Sequence variants of a minibinder against a pyridoxamine 5'-phosphate oxidase family protein

The target was a pyridoxamine 5'-phosphate oxidase family protein, or possibly one domain of it. Its site spanned strands, helices and loops, mixing hydrophobic and polar residues with several lysines.

Target sequence: MLFHVRRRDREVTDTEELRWVLRSTKYVTVALCMDDTPYLVSLSHGFDEEHNCLYFHCAPEGKKLVYAKANGRVWGQAILDYGVTDECDYAYTSVHFQGTLSIIDDLAEKQHGMEVMVHQLSTKPEAKLAKIKPEKLAMTTMLRIDITCMTGKRHLNPKAIDRPEKS

Starting sequence of the 85-residue minibinder: NEYISEETLERFLALVRKEVGADEEDIEELRYTAETAQDPQELLFNLVGVGSLFFLLGELSEEAQRKIRAIMAEMIEEMRRQQQQ

In silico complex, binder last:
Amino acid sequence: MLFHVRRRDREVTDTEELRWVLRSTKYVTVALCMDDTPYLVSLSHGFDEEHNCLYFHCAPEGKKLVYAKANGRVWGQAILDYGVTDECDYAYTSVHFQGTLSIIDDLAEKQHGMEVMVHQLSTKPEAKLAKIKPEKLAMTTMLRIDITCMTGKRHLNPKAIDRPEKS
Amino acid sequence: NEYISEETLERFLALVRKEVGADEEDIEELRYTAETAQDPQELLFNLVGVGSLFFLLGELSEEAQRKIRAIMAEMIEEMRRQQQQ
């Protein structure tokens, strides 16, 4: 009844599936490090698939900015948690990524990053974008992670389906 | 959504309206995304993701932060319990 033989490798190798997780989630957890001290923060993101980067906005002060200014090298995780099934197991797909975090100063790039975020996060992105005034955008602190590497893992319960590897 | 009470959701929206000064279009989007969430993670995603477009929790007073976090946690836990019944 429980798993006696488990699938040996649940690695997600299809780049499109990894990107789909980033498109389908509404926040990621980012790991920063300063002087060998780690710090974790969760940030709502927009995924710019064309440029393979993530955009965020955040408060103008705080520990994440102190860490980011000291060391832009980051790891991060996005996870789609499908919940616990009636059979008391759970299913998820996760992406781990590495990248370089930077603070955006250029207003045109802030505009683009906000467009990316709004399209991912809002149910009515065009109306939301029309309300954003340039002066408020200029005052917004925005961050970007350029993704350099991604890996993923998937776990499905035994009753969901023993899915074949991607063709 | 059948898994969170209208009362808890309205308390959350009222607090956001008060502390953030959000316009009614933003409040209605936040209501809609909470009402359409199908599980606790999606509820969290919707509240945090849509909310992040018009307020940052860390910029509010400590009291407002505690109240908003508490009501969000209450809604998520309520949904989890109702789905397990």
């Amino acid at each position: 009844m429980l798993f006696h033989v488990r699938r040996r490798d649940r690695e997600v190798t299809d780049t499109e599936e990894l990107r789909w997780v980033l498109r389908s989630t509404k926040y990621v957890t980012v790991a920063l490090c300063m002087d060998d001290t780690p710090y974790l923060v969760s940030l709502s993101h927009g995924f710019d698939e064309e440029h393979n980067c993530l955009y965020f906005h955040c408060a103008p002060e705080g520990k994440k900015l102190v860490y980011a200014k000291a060391n832009g090298r980051v790891w991060g995780q996005a996870i789609l948690d499908y919940g616990v099934t009636d059979e008391c197991d759970y299913a998820y797909t996760s992406v781990h990524f590495q990248g370089t975090l930077s603070i955006i100063d250029d207003l045109a790039e802030k505009q683009h990053g906000m467009e990316v975020m709004v399209h991912q996060l809002s149910t009515k992105p065009e109306a939301k974008l029309a309300k954003i005034k340039p002066e408020k955008l200029a005052m917004t602190t925005m961050l970007r992670i350029d993704i350099t590497c991604m890996t993923g893992k998937r776990h499905l319960n035994p009753k969901a389906i023993d899915r074949p590897e991607k063709s | 959504n059948e898994y969170i009470s209208e009362e808890t959701l309205e308390r959350f929206l009222a607090l956001v309206r008060k502390e953030v000064g959000a316009d009614e279009e933003d409040i209605e989007e936040l209501r809609y995304t909470a009402e359409t969430a199908q599980d606790p993670q999606e509820l969290l995603f919707n509240l945090v993701g849509v909310g992040s477009l018009f307020f940052l929790l860390g910029e509010l007073s400590e009291e407002a932060q505690r109240k908003i976090r508490a009501i969000m946690a209450e809604m998520i836990e309520e949904m989890r319990r109702q789905q397990q019944q």

All structures and binding effects are model predictions, and experiments might show something different. Each trial was compared with the parent sequence, meaning the best design up to that point.

Trial 1 changed D to S at position 23 and S to Y at position 52 of the binder, and was predicted to impair binding. The mutations lay in a loop and helix 3, respectively. Neither design could be placed reliably on the target, so contacts offered no explanation.

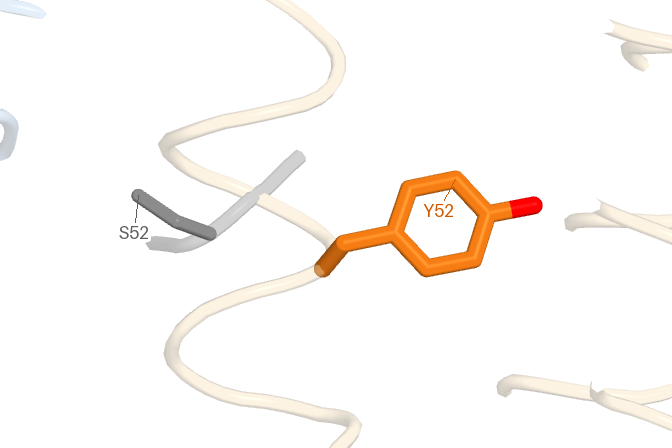
S to Y at position 52, with the old side chain gray and the new one orange; target residues, blue in close-ups, are too distant to appear here. In every panel, a dashed line is a polar contact in that particular model; the text goes by what most predictions agree on, which may be fewer bonds.

In trial 2, S to M at position 52 with L to D at position 53 was predicted to be deleterious. Helix 3 lost a hydroxyl at one position and traded a hydrophobic side chain for a charge at the next. The binding mode remained uncertain.

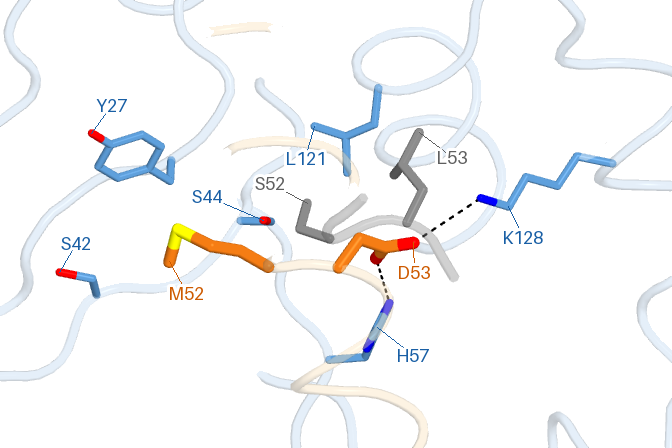
S to M at position 52 and L to D at position 53, with target Y27, H57 and L121.

Trial 3 paired G to I at position 49 with E to P at position 59, a combination predicted to be damaging. It added bulk to helix 3 and replaced a loop acid with rigid proline, without yielding a dependable complex.

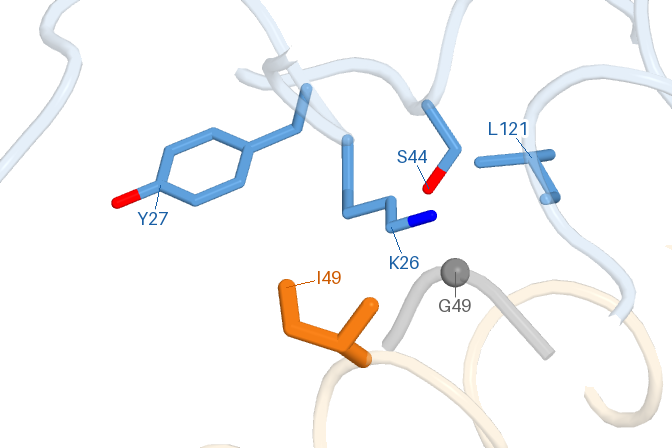
G to I at position 49, with target K26, Y27, S44 and L121.

The mutations of trial 4, L to H at position 44 and V to Y at position 50, were predicted to impair binding. Both put polar rings in place of aliphatic side chains on helix 3, and the interface stayed unresolved.

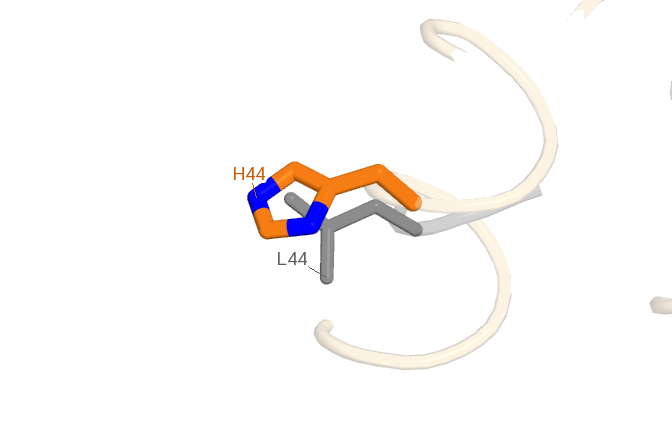
L to H at position 44, with no target residue close enough to draw.

Trial 5, Q to F at position 41 with V to F at position 50, was predicted to be deleterious. These aromatic additions to helix 3 gave no reliable contacts to interpret, and the starting design remained the parent sequence.

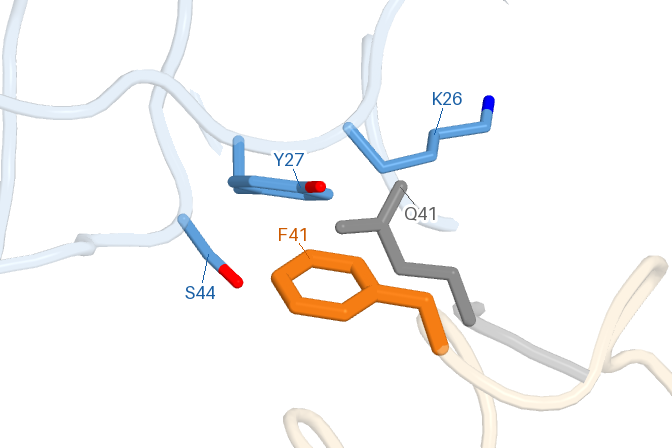
Q to F at position 41, with target K26, Y27 and S44.

Trial 6 introduced F to Q at position 45 and V to L at position 50, and was predicted to improve binding greatly. The binder now had a well-defined placement. On helix 3, Q45 lay against target T25, K26 and Y27 and hydrogen-bonded to the K26 backbone, while L50 rested on target S122. A glutamine amide can form a bond that phenylalanine cannot, and leucine reaches farther than valine. Either could have helped, as neither was tested alone. This variant became the parent sequence.

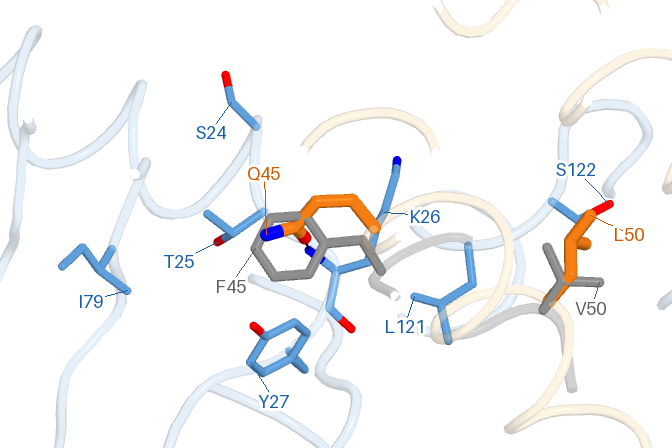
F to Q at position 45 and V to L at position 50, with target T25, K26, Y27 and S122.

In trial 7, D to Y at position 23 and D to R at position 26 were together predicted to be severely damaging. Loop residue D23 had formed a salt bridge with target K131, and D26 on helix 2 had bridged to both K128 and K131. The variant had no reliable placement, plausibly because it removed these acids and brought a positive charge toward the lysines.

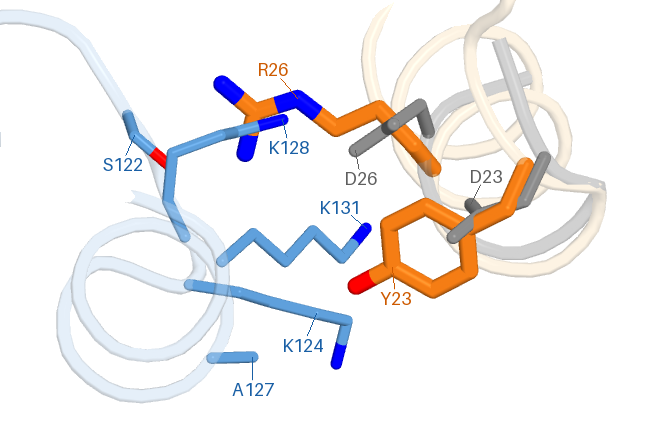
D to Y at position 23 and D to R at position 26, overlaid on the parent pose near target K128 and K131.

Trial 8 combined D to Q at position 26 with L to K at position 50 and was predicted to impair binding greatly. The binding mode became uncertain. Neutral glutamine could not keep the salt bridges to target K128 and K131, and lysine may have been a poor substitute for the leucine against target S122, in an already basic region.

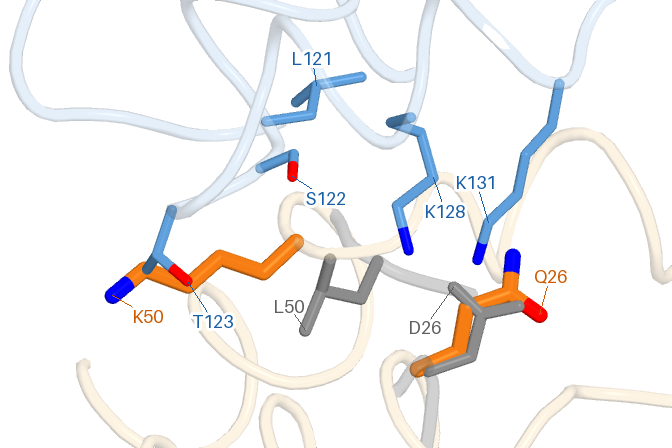
D to Q at position 26 and L to K at position 50, overlaid on the parent pose near target S122, K128 and K131.

For trial 9, Q to Y at position 45 with F to Y at position 55 was predicted to be strongly deleterious. Y45 still touched target K26 and Y27, but lost T25 and bonded to the backbone of I79 instead of K26. Farther along helix 3, Y55 kept its backbone hydrogen bond to target K136 but no longer lay against H57. Binder E29 and V48 lost their packing with target T123 and Y27, respectively, although L53 gained target K128. The larger side chains may have disturbed the fit across the site.

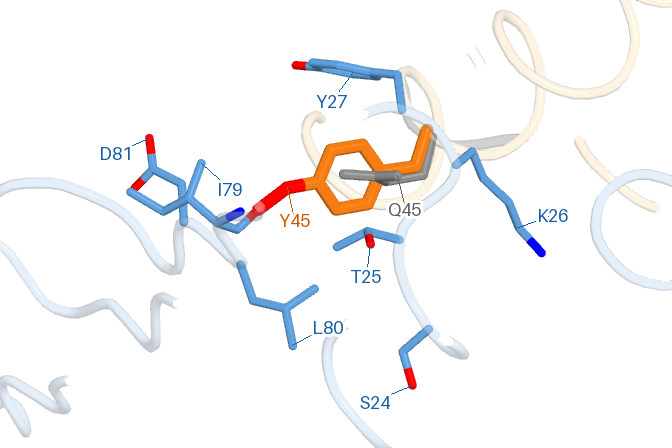
Q to Y at position 45, with target T25, K26, Y27 and I79.

Trial 10 changed D to S at position 26 and L to Y at position 56, which was predicted to be damaging. S26 only grazed target K128, forming no salt bridges. On helix 3, L56 had nestled against hydrophobic target M114 and I132, whereas Y56 met H57, C58 and A59, hydrogen-bonding to H57 and the C58 backbone. Binder F55 also lost its bond to target K136. New contacts, including some from binder Y32, Q41 and L53, apparently did not compensate.

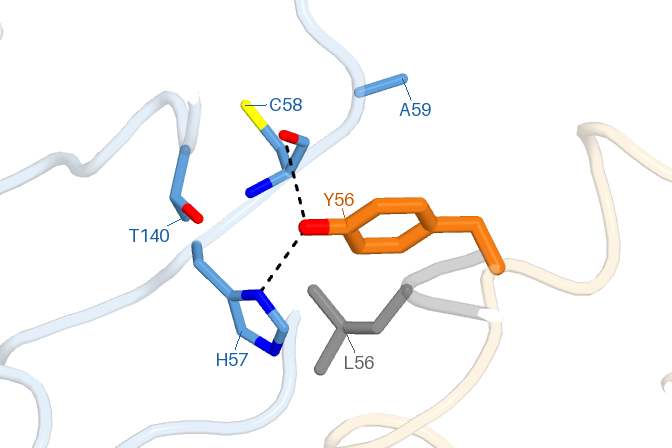
L to Y at position 56, with the parent overlaid on the new pose near target H57, C58 and A59.

In trial 11, F to I at position 55 and L to F at position 56 were predicted to impair binding. I55 made no persistent contact, while F56 retained target M114 and I132, took over H57 and K136, and reached T140. Binder E25 lost its salt bridge to target K131, and binder S52 switched its hydrogen bonding from target H57 to S44. One ring seemed not to replace two engaged side chains fully.

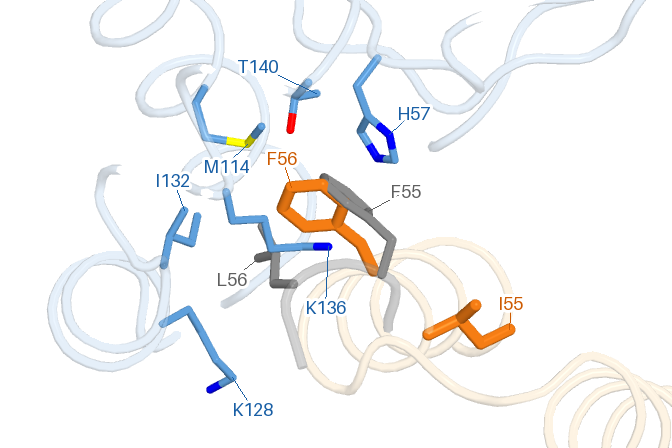
F to I at position 55 and L to F at position 56, with target H57, M114, I132 and K136.

Trial 12, E to R at position 29 with D to N at position 39, was predicted to be highly deleterious. E29 on helix 2 had packed against and hydrogen-bonded to target S122 and T123 while forming a salt bridge with K128. Loop residue D39 had no lasting contact. The variant could not be placed with confidence, and the charge reversal at position 29 was the likelier cause.

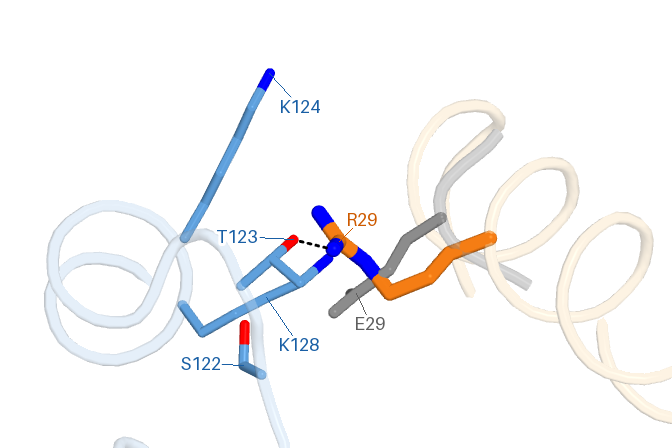
E to R at position 29, with target S122, T123, K124 and K128.

With E to L at position 25 and L to Y at position 50, trial 13 was predicted to impair binding severely. No dependable complex emerged. Leucine could not preserve the salt bridge from E25 on helix 2 to target K131, and tyrosine may have been too bulky beside target S122.

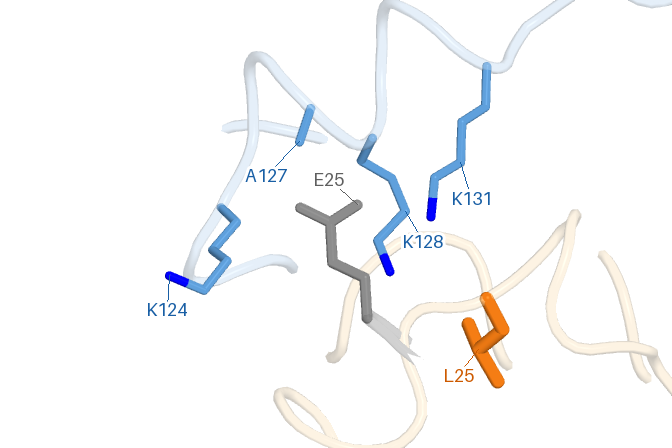
E to L at position 25, overlaid on the parent pose near target K124, K128 and K131.

Trial 14 paired E to N at position 29 with L to Q at position 56 and was predicted to be very damaging. The interface was no longer well defined. Shorter, uncharged asparagine probably could not sustain the network with target S122, T123 and K128, while polar glutamine likely suited target M114 and I132 less well than leucine.

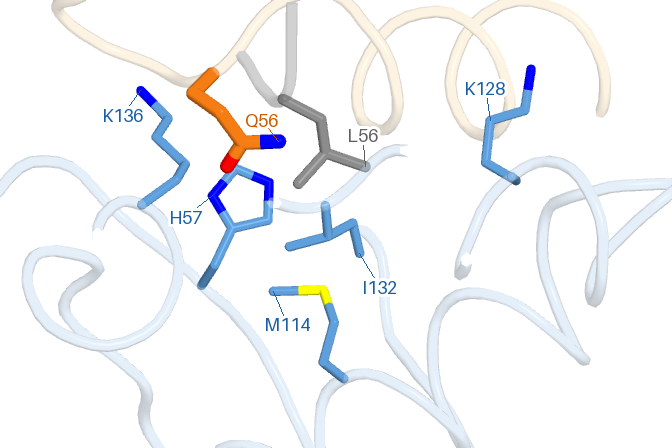
L to Q at position 56, overlaid on the parent pose near target M114 and I132.

In trial 15, D to N at position 39 with L to R at position 44 was predicted to be beneficial. Position 39 still made no steady contact, and R44 on helix 3 lay against target Y27 as leucine had. Arginine can pair favorably with an aromatic ring, but these unchanged contacts did not explain the gain or assign it to either mutation. Both were carried into the new parent sequence.

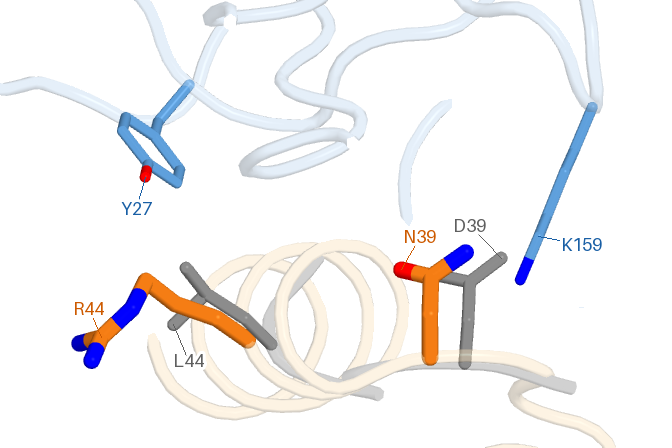
D to N at position 39 and L to R at position 44, with target Y27 and K159.

Trial 16 changed E to Q at position 25 and Q to A at position 41, and was predicted to impair binding. E25 had touched target K124 and formed a salt bridge with K131, whereas Q25 merely brushed A127. A41 kept the contact with target D81. Binder F55 also lost target H57 and its bond to K136, and L56 lost target I132. Since glutamine resembles glutamate in size, the missing charge may have mattered.

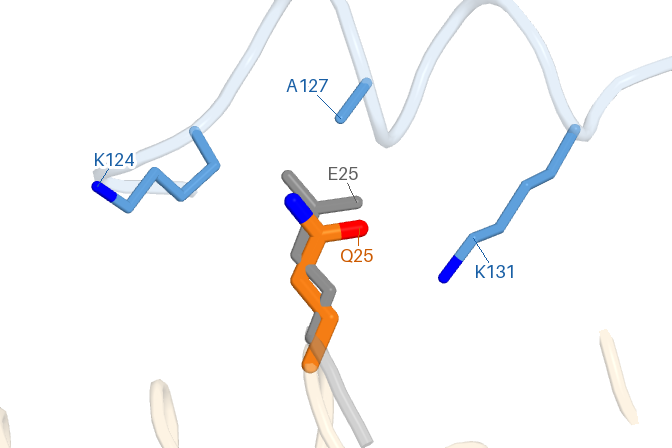
E to Q at position 25, with target K124, A127 and K131.

The trial 17 mutations, Q to F at position 41 and Q to M at position 45, were predicted to be strongly deleterious. The binder shifted, with F41 leaving target D81 for Y27 and S42, and M45 meeting Y27, S42 and L43 without bonding to the K26 backbone. Despite some new contacts elsewhere, binder E25 lost its bridge to target K131, and V48 lost target Y27. Replacing both amides with hydrophobic groups may have favored a poorer placement.

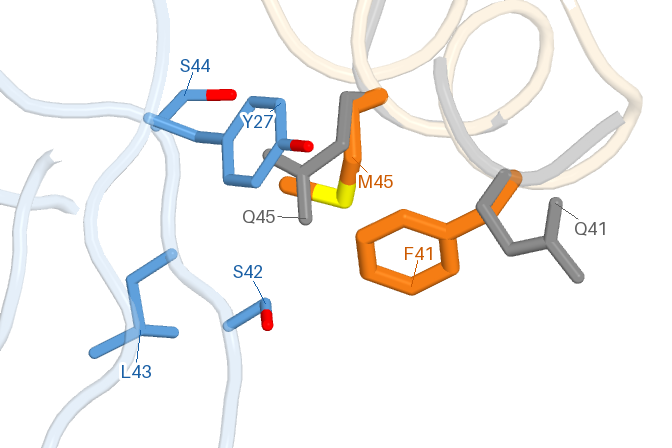
Q to F at position 41 and Q to M at position 45, with the parent overlaid on the new pose near target Y27, S42 and L43.

Trial 18 combined D to L at position 23 with G to K at position 49 and was predicted to impair binding greatly. The variant had no trustworthy placement. Leucine removed an acid paired with target K131. G49 had only skimmed target K26, S44 and L121, where a long, positive side chain may have been crowded or repelled.

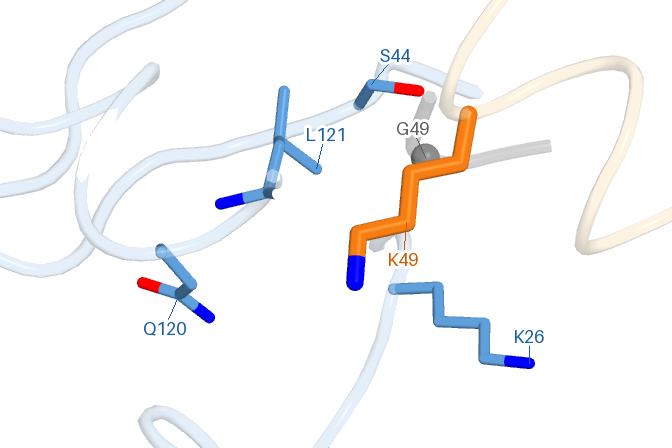
G to K at position 49, with target K26, S44, Q120 and L121.

The best design overall came from trial 15 and was predicted to bind far better than the start. It carried D to N at position 39, L to R at position 44, F to Q at position 45 and V to L at position 50.

Final sequence: NEYISEETLERFLALVRKEVGADEEDIEELRYTAETAQNPQELRQNLVGLGSLFFLLGELSEEAQRKIRAIMAEMIEEMRRQQQQ

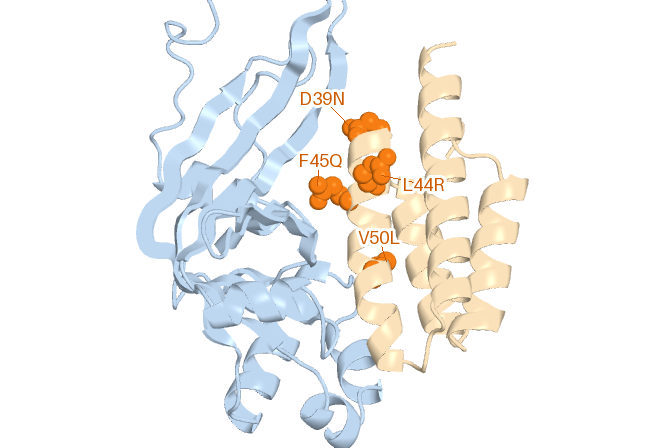
The final complex, with the target pale blue, the binder pale orange and side chains that differ from the start as orange spheres.

The predictions favored a binder with an acidic patch beside a helix of mixed polar and hydrophobic character, although paired mutations left each single-position preference an inference. Binder D23, E25, D26 and E29 formed salt bridges in the region of target K128 and K131, with E29 also bonding to S122 and T123, while binder E59 paired with target K136. On helix 3, the favored arrangement had a glutamine at position 45 bonding to the target K26 backbone, Q41 against target D81, and R44 and V48 against target Y27. Leucines at positions 50, 53 and 56 covered target S122, V118, L121, M114 and I132, and F55 met target H57 and K136. The predictions disfavored variants that neutralized or reversed the acidic patch, enlarged G49, put aromatic or charged residues at position 50, replaced Q45 with an aromatic residue or methionine, or exchanged L56 for an aromatic or polar side chain.